The target is a CENP-V/GFA domain-containing protein from Gammaproteobacteria, or possibly one domain of it.

Target sequence: MHKGSCLCGRVRYEYSGGIDEVSMCHCKQCQKAQGSAFVAVAPILSEGFHITEGACYLKEYRASPNKSRVFCAECGSPLCSARDDRPEVKRLRLGTLGYPRAAK

Its site includes a strand around Ser23, a hydrophobic patch (Pro43, Ile44, Leu45, Val89) and many charged residues, among them Lys67, Arg69, Arg83, Asp85, Arg86, Glu88 and Arg91.

The binder starts as this nanobody: EVQLVESGGGLVQPGGSLRLSCAASGFTISDYDMAWFRQAPGKEREFVAESDVYGGRVYGASVVGRFTMSRDDSKNTVYLQMNSLRAEDTAVYYCAAFYDDDDYPGETYWGQGTLVTVSS

Folding the sequences together gives this model.
């Protein structure tokens, strides 16, 4: 079981599948969406991915007719992307793995 | 002119192995997420495996550990190695290609399918 969140910790998720192979995406949309030269991503099964907290903070950007990018509306953290014509797979932003450190 | 052609299906005993191939023509698979789906009679399609353009791979929960997907960009072909086959793996297997670059209005391509029957 993998667990993750957005930067502010309002949105939290769990993923019950494996994350064995990591990719570095250099596509223009990923660079713009993340403000980075590349993004570490992995394909995951949608059926194993569940938002456990803060679903009300999620916002979707429609990047193209078939593609959505989901992020936290409070802090801007990108979480995943998906295609409408293959909803069985999402692309997880691996920088969201783990929870943020407790504010103490 | 764009085609995905699956081959390698057939009749196999439980516990056996098969290797499916999907040859693409009319486009280069290097720009596409390549995937295998299957559909048994009377059931909805089931995701089997994907090999994305970045080298990531993901497998459906019912086949993980038994099936291995690979791609050979020099032959414009993807493969599905199916081991430890079970009766519930009986289905028509489809190859699909999904364009992932939003700078080009991508098209999705599907093959015609190849039948795999697992029966004693």
């Amino acid at each position: 079981m993998h667990k993750g969140s957005c930067l502010c910790g309002r949105v939290r998720y769990e993923y019950s599948g494996g994350i064995d192979e990591v990719s570095m995406c250099h596509c223009k949309q990923c660079q713009k969406a993340q403000g980075s030269a590349f993004v570490a991503v992995a394909p995951i099964l949608s059926e194993g991915f569940h938002i456990t907290e803060g679903a009300c903070y999620l916002k979707e950007y429609r990047a193209s007719p078939n593609k959505s990018r989901v992020f936290c509306a409070e802090c801007g953290s990108p979480l995943c992307s998906a295609r409408d014509d293959r909803p069985e797979v999402k692309r997880l932003r691996l920088g969201t793995l783990g929870y943020p450190r407790a504010a103490k | 002119e764009v085609q995905l052609v699956e081959s390698g299906g057939g009749l196999v005993q439980p516990g056996g192995s098969l290797r499916l191939s999907c040859a693409a023509s009319g486009f280069t698979i290097s720009d596409y997420d390549m995937a295998w789906f299957r559909q048994a009679p009377g059931k909805e399609r089931e995701f089997v495996a994907e090999s994305d353009v970045y080298g990531g791979r993901v497998y459906g929960a019912s086949v993980v550990g038994r099936f291995t997907m690979s791609r050979d960009d020099s032959k414009n072909t993807v493969y599905l190695q199916m081991n430890s086959l079970r009766a519930e793996d009986t289905a028509v297997y489809y190859c699909a290609a999904f364009y992932d670059d939003d700078d080009y209005p991508g098209e999705t391509y599907w093959g015609q399918g190849t039948l795999v029957t697992v029966s004693s």

Numbering is sequential along each chain, without an antibody scheme. Each candidate is built from, and compared with, the best design so far, the incumbent. All structures and binding outcomes here are computed, and none is measured.

## Position 57

In the binder's CDR2, Arg57 forms a salt bridge with target Glu21. How does Arg57→Lys alter recognition of the target? Predicted recognition improves, and this candidate becomes the incumbent. Lysine gives up the bridge and only grazes target Pro43, against which binder Asp52 now packs. These contacts offer no clear explanation.

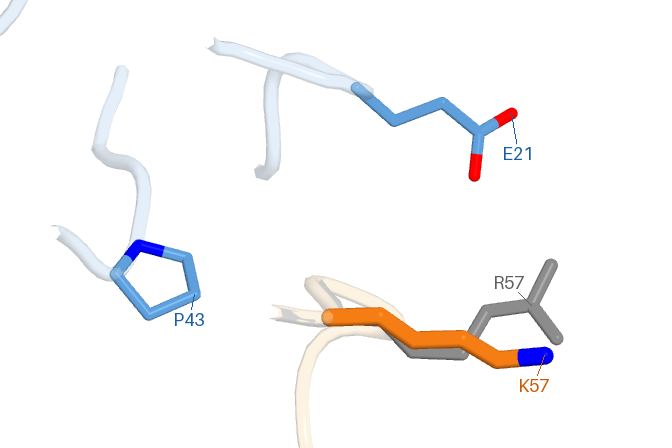
Arg57→Lys near target Glu21 and Pro43, with the old side chain gray, the new one orange and target residues blue. Throughout, dashed lines are the polar contacts of just the one model drawn; the text goes by what most predictions agree on, which may be fewer bonds.

## Position 33

Asp33 in CDR1 pairs with target Arg86 and Arg91. After Asp33→Thr, does the nanobody bind more or less avidly? Far less avidly, the model suggests, and it finds no reliable pose. Neutral threonine cannot keep those salt bridges, though that may be only part of the cause.

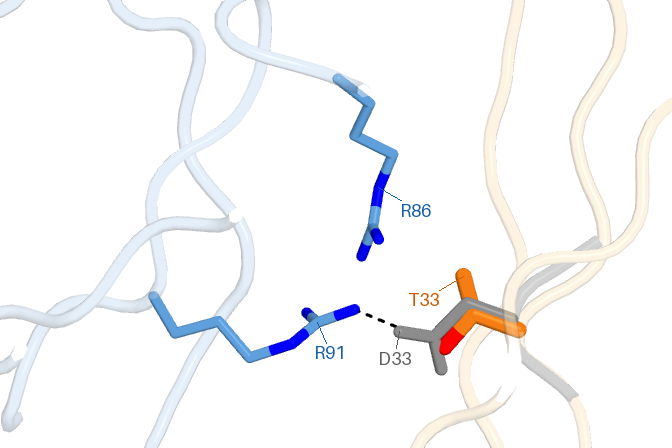
Asp33→Thr beside target Arg86 and Arg91.

## Positions 33 and 105

Asp33 pairs with those same arginines, while Pro105 in CDR3 rests on target Pro65. Would Asp33→Thr with Pro105→Ser disrupt binding? No, predicted binding is enhanced, and both replacements carry forward.

Thr33 hydrogen-bonds to target Arg91, Ser105 has no lasting contact, and binder Asp52 and Gly56 gain hydrogen bonds to target Ser23 and Val22. Since threonine alone fares badly, serine makes the difference here, perhaps by freeing CDR3 so the binder can resettle.

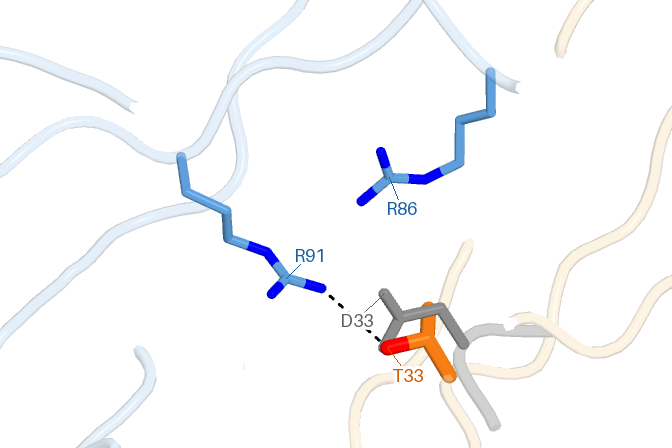
Asp33→Thr in this candidate, with target Arg86 and Arg91.

## Positions 55 and 57

Binder Gly55 skims target Glu21 and Val22, and Lys57 now lies against Glu21, their backbones hydrogen-bonded. What is the verdict on Gly55→Phe with Lys57→Phe? Highly detrimental in the prediction, with no dependable pose. The bulky rings may crowd CDR2 off the target.

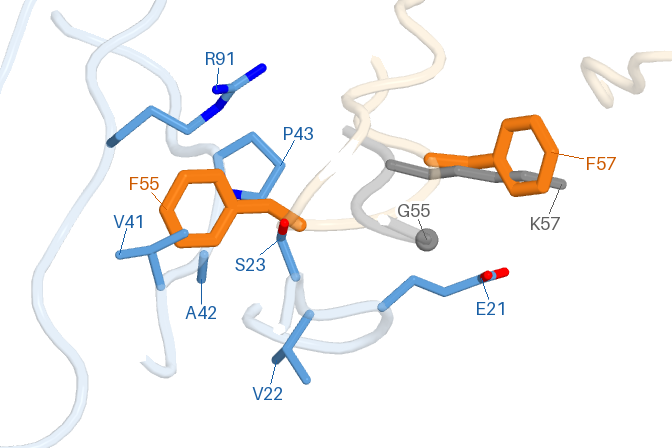
Gly55→Phe and Lys57→Phe laid onto the earlier pose, near target Glu21, Val22 and Ser23.

## Position 104

Tyr104 in CDR3 leans on target Ala63 and Ser64. True or false: Tyr104→Glu makes a weaker binder? False; predicted binding barely shifts, and the incumbent stays. Glutamate still touches Ser64, so the ring probably adds little.

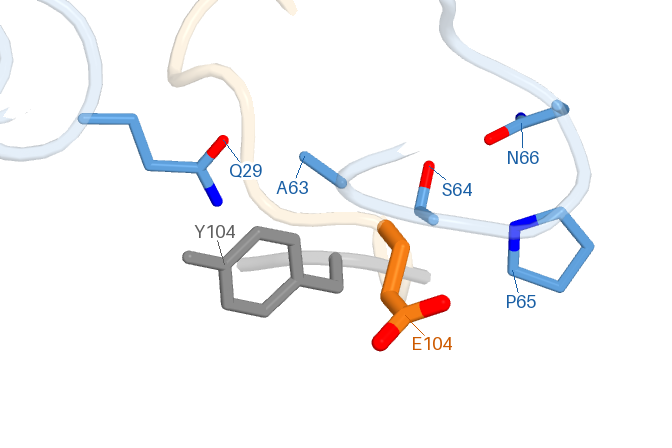
Tyr104→Glu near target Ala63, Ser64 and Pro65.

## Positions 54 and 99

Tyr54 in CDR2 covers target Ser23 through His26 and hydrogen-bonds to the Cys27 backbone. In CDR3, the Tyr99 backbone bonds to target Arg83. Are Tyr54→Ser and Tyr99→His tolerated without loss of affinity? Yes, and predicted affinity even improves, giving a new incumbent.

Ser54 touches only Ser23, and His99 keeps the backbone bond. Binder Asp102 gains salt bridges to target Lys67 and Arg69, a plausible source of the gain, though neither replacement can be credited alone.

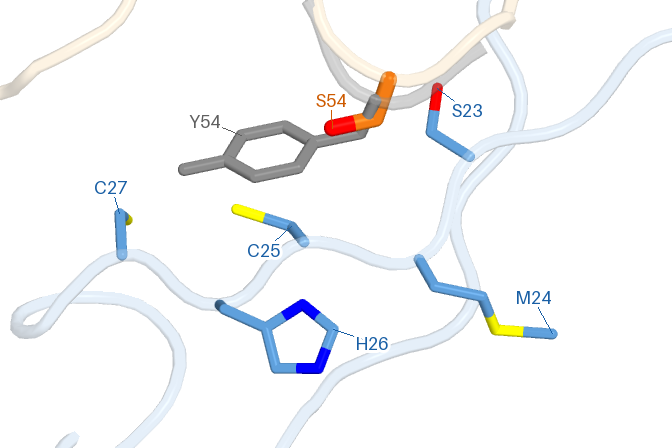
Tyr54→Ser along target Ser23 through Cys27.

## Positions 54 and 98

Binder Ser54 touches target Ser23, and Phe98 in CDR3 sits against target Arg83, Asp85 and Arg86. How do Ser54→Glu and Phe98→Leu alter recognition? Modelled recognition worsens sharply, and no convincing pose emerges. The added charge, the loss of a flat ring against arginines, or both could be responsible.

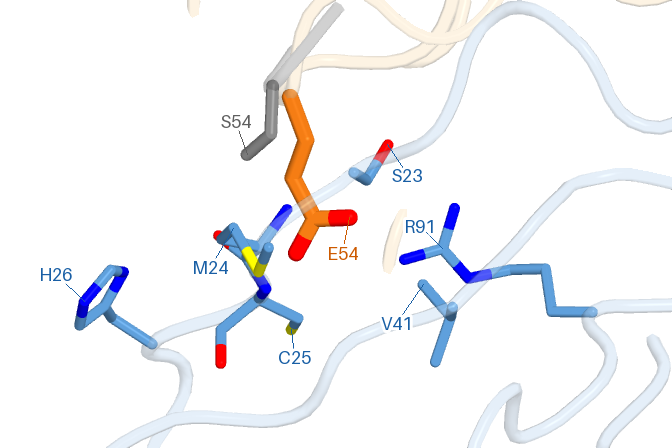
Ser54→Glu laid onto the earlier pose, near target Ser23, Cys25 and Arg91.

## Positions 55 and 99

Binder Gly55 brushes target Glu21 through Ser23, while the His99 backbone bonds to target Arg83. After Gly55→Asp and His99→Asp, is binding more or less avid? Much less, by prediction. The Arg83 bond survives, but binder Lys57 and Asp103 lose their hold on target Glu21 and Gln29. Asp55 lies near target Asp20 and Glu21, suggesting charge repulsion.

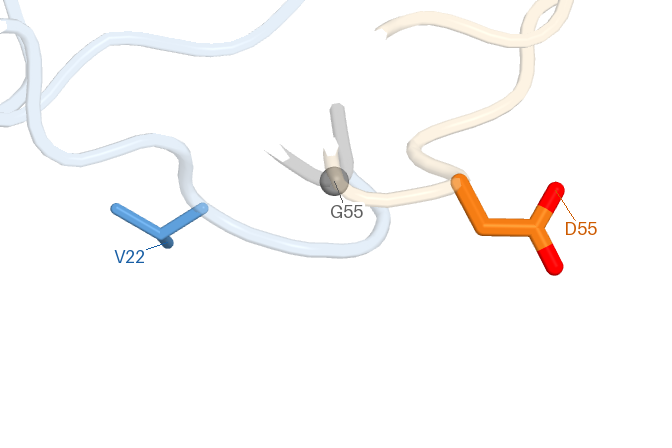
Gly55→Asp beside target Val22.

## Positions 58 and 102

Val58 in CDR2 sits on the target's hydrophobic patch, and binder Asp102 bridges to target Lys67 and Arg69. Would Val58→Ile with Asp102→Glu disrupt binding? Yes, predicted binding is badly disrupted. Ile58 still covers the patch, but Glu102 has only a backbone bond to target Gln29. The longer acid may be misplaced for the salt bridges, though isoleucine could share the blame.

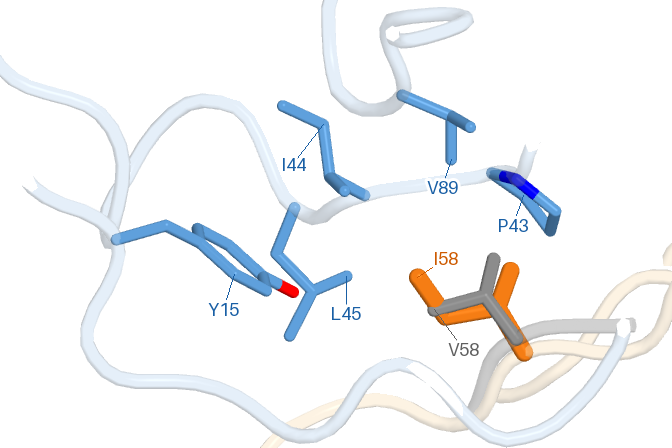
Val58→Ile against target Pro43, Ile44, Leu45 and Val89.

## Positions 58 and 59

Beside Val58 on the patch, binder Tyr59 lightly touches target Glu21 and Leu45. What is the verdict on Val58→Ile with Tyr59→Ile? Detrimental, according to the model. Ile58 loses target Ile44, and Ile59 only skims target Asp20 and Leu45, hinting at a poorer fit.

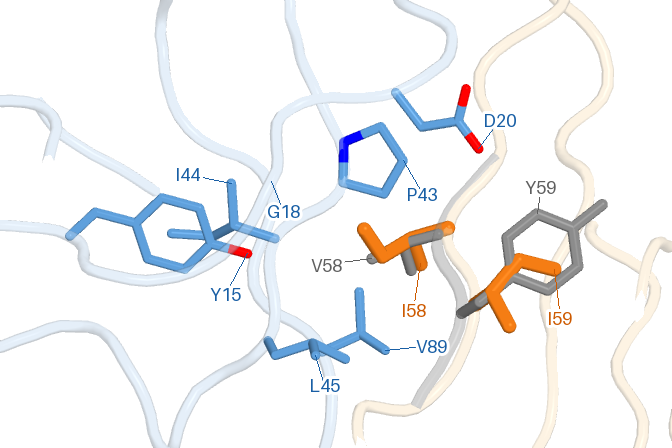
Val58→Ile and Tyr59→Ile near target Asp20, Ile44 and Leu45.

## Positions 52 and 55

Binder Asp52 hydrogen-bonds to target Ser23 and pairs with Arg91, while binder Gly55 grazes target Glu21 through Ser23. True or false: Asp52→Gly with Gly55→Thr weakens the binder? True, it is predicted to be weaker. Thr55 makes a backbone bond to Ser23 and meets target Val41 and Arg91, but Gly52 holds nothing steadily. The new contacts may not repay the lost salt bridge.

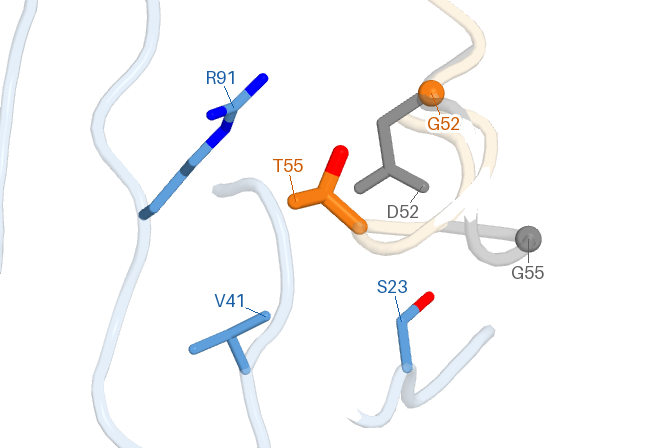
Gly55→Thr and Asp52→Gly near target Ser23, Val41 and Arg91, with the old binder laid onto the new pose.

## Positions 54 and 59

Binder Ser54 rests on target Ser23, and Tyr59 brushes target Glu21 and Leu45. Are Ser54→His and Tyr59→Val tolerated? No, computed affinity falls. His54 extends to target Met24 and Cys25 and Val59 grazes Leu45, but hydrogen bonds to target Glu21 and Gln29 disappear. The binder may be nudged out of position.

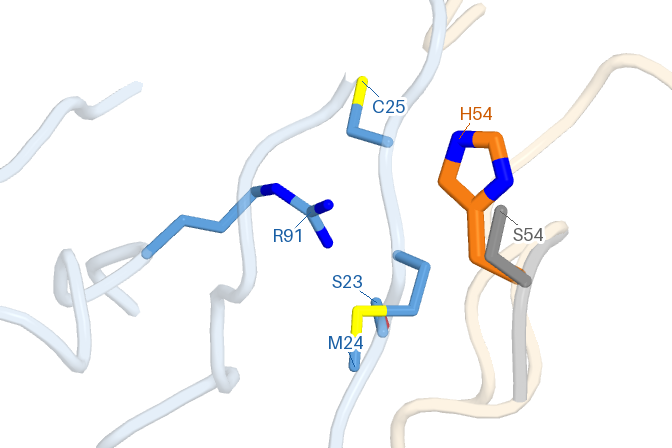
Ser54→His beside target Ser23, Met24 and Cys25.

## Positions 52 and 98

Binder Asp52 holds target Ser23 and Arg91, and Phe98 meets target Arg83, Asp85 and Arg86. How do Asp52→Glu and Phe98→Tyr alter recognition? Predicted recognition is essentially unchanged, so the incumbent stays. Both keep their partners, and Glu52 adds target Pro43, although binder His99 loses its backbone bond. Preserving the acid and the ring seems sufficient.

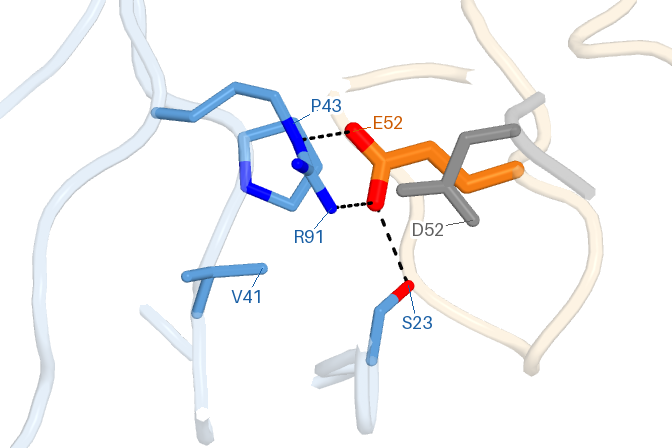
Asp52→Glu among target Ser23, Pro43 and Arg91.

## Isoleucine at 58

Binder Val58 contacts target Pro43, Ile44, Leu45 and Val89. After Val58→Ile alone, is binding more or less avid? Less avid, the model indicates. The patch contacts remain, but binder Lys57 and Asp103 let go of target Glu21 and Gln29. One extra carbon may be enough to shift how the binder sits.

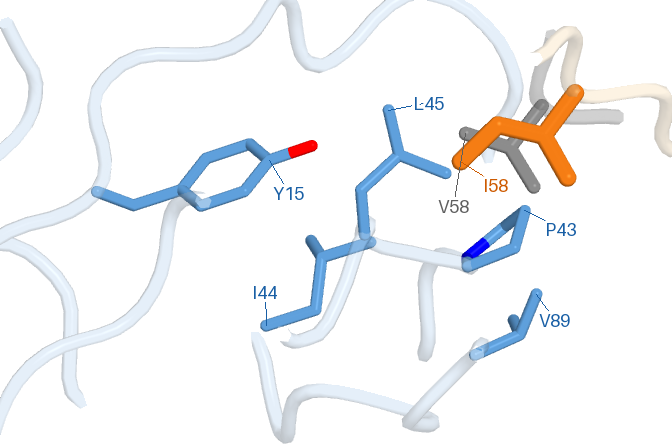
Val58→Ile with target Tyr15, Pro43, Ile44, Leu45 and Val89.

## Glycine at 58

Would Val58→Gly, at the same contact with the hydrophobic patch, disrupt binding? Yes, severely in the prediction, which yields no trustworthy pose. Removing the side chain probably removes a hydrophobic anchor.

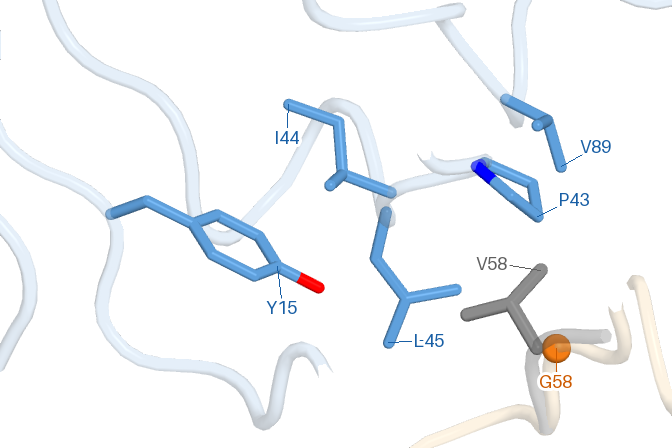
Val58→Gly laid onto the earlier pose, facing target Pro43, Ile44, Leu45 and Val89.

## Positions 59 and 98

Binder Tyr59 skims target Glu21 and Leu45, while Phe98 lies on target Arg83, Asp85 and Arg86. What is the verdict on Tyr59→Phe with Phe98→Ile? Strongly detrimental, as modelled. Phe59 grazes only Leu45, Ile98 loses Asp85, and binder Lys57 leaves Glu21. A new bridge from binder Asp100 to Arg86 does not compensate. The missing ring at 98 is a likely cause, but is not tested alone.

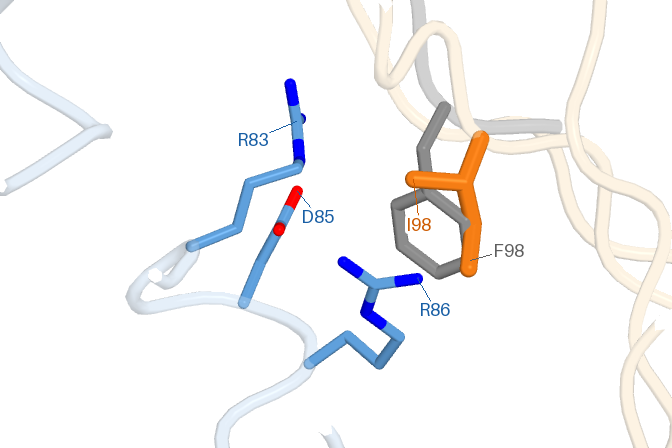
Phe98→Ile against target Arg83, Asp85 and Arg86.

## Positions 56 and 102

Binder Gly56 lightly touches target Glu21 through Ser23 and Pro43, and Asp102 pairs with target Lys67 and Arg69. True or false: Gly56→Leu with Asp102→Ala weakens the binder? True, predicted binding is far weaker, with no credible pose. Leucine may not fit, and alanine cannot form salt bridges.

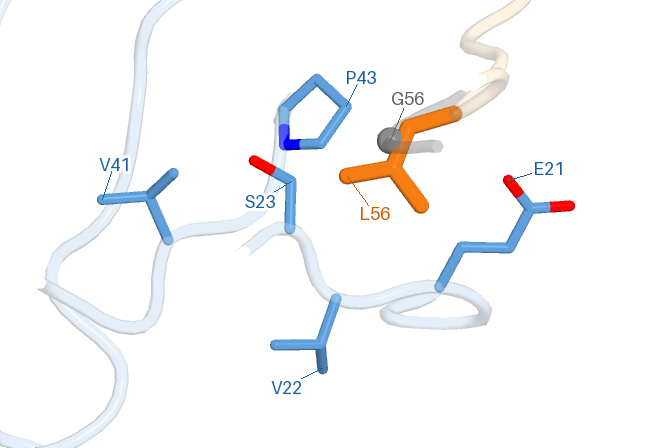
Gly56→Leu near target Glu21, Val22, Ser23 and Pro43.

## Tyrosine at 58, leucine at 59

Binder Val58 occupies the target's hydrophobic patch, with Tyr59 at its edge. Are Val58→Tyr and Tyr59→Leu tolerated? No, expected affinity drops steeply, and the binder cannot be placed reliably. Tyrosine is plausibly too large where even isoleucine does harm.

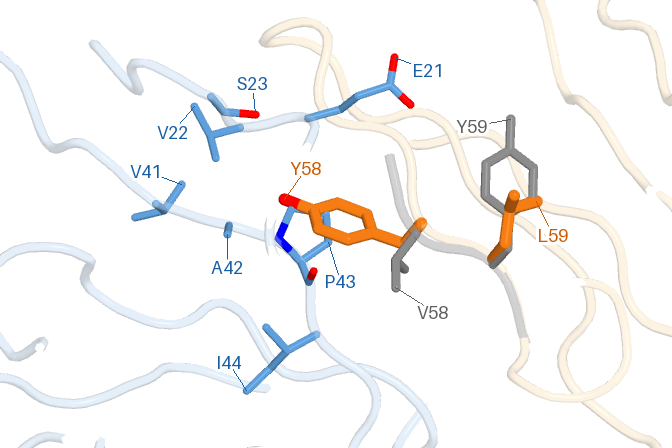
Val58→Tyr and Tyr59→Leu laid onto the earlier pose, near target Glu21, Pro43 and Ile44.

## What this target wants

The best design is the candidate that adds Tyr54→Ser and Tyr99→His to Arg57→Lys, Asp33→Thr and Pro105→Ser. It is predicted to bind far better than the start, with a confidently modelled interface.

Final sequence: EVQLVESGGGLVQPGGSLRLSCAASGFTISDYTMAWFRQAPGKEREFVAESDVSGGKVYGASVVGRFTMSRDDSKNTVYLQMNSLRAEDTAVYYCAAFHDDDDYSGETYWGQGTLVTVSS

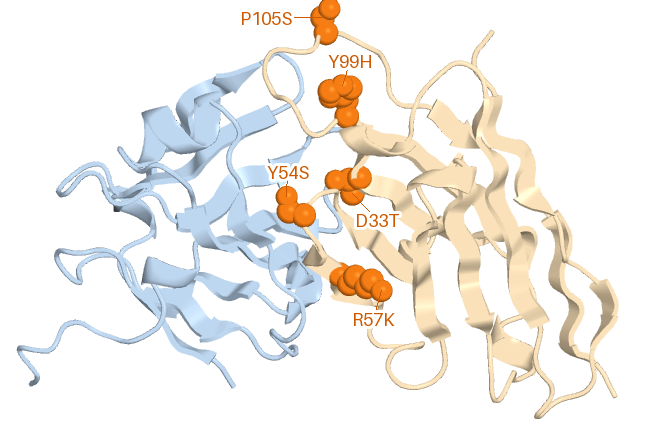
The final complex, with the target pale blue, the binder pale orange and side chains that differ from the start as orange spheres.

The predictions favor a closely sized hydrophobic contact among well-placed charges. Valine at binder position 58 suits the hydrophobic patch better than isoleucine or glycine. Paired replacements suggest, less directly, an aromatic ring at 98 against target Arg83, Asp85 and Arg86, an acid at 52 for target Arg91, and aspartate at 102 for target Lys67 and Arg69.

Small residues at binder positions 54 to 56 also look preferable, and several poorer candidates lose the backbone bond between binder Lys57 and target Glu21. Binder Phe37, Arg45, Phe47, Glu50 and Thr108 engage the target's Arg83 to Val89 stretch, but are never varied.

The predictions argue against resizing Val58, adding bulk or negative charge at 54 to 56, trading the ring at 98 for an aliphatic chain, or taking Thr33 without Ser105.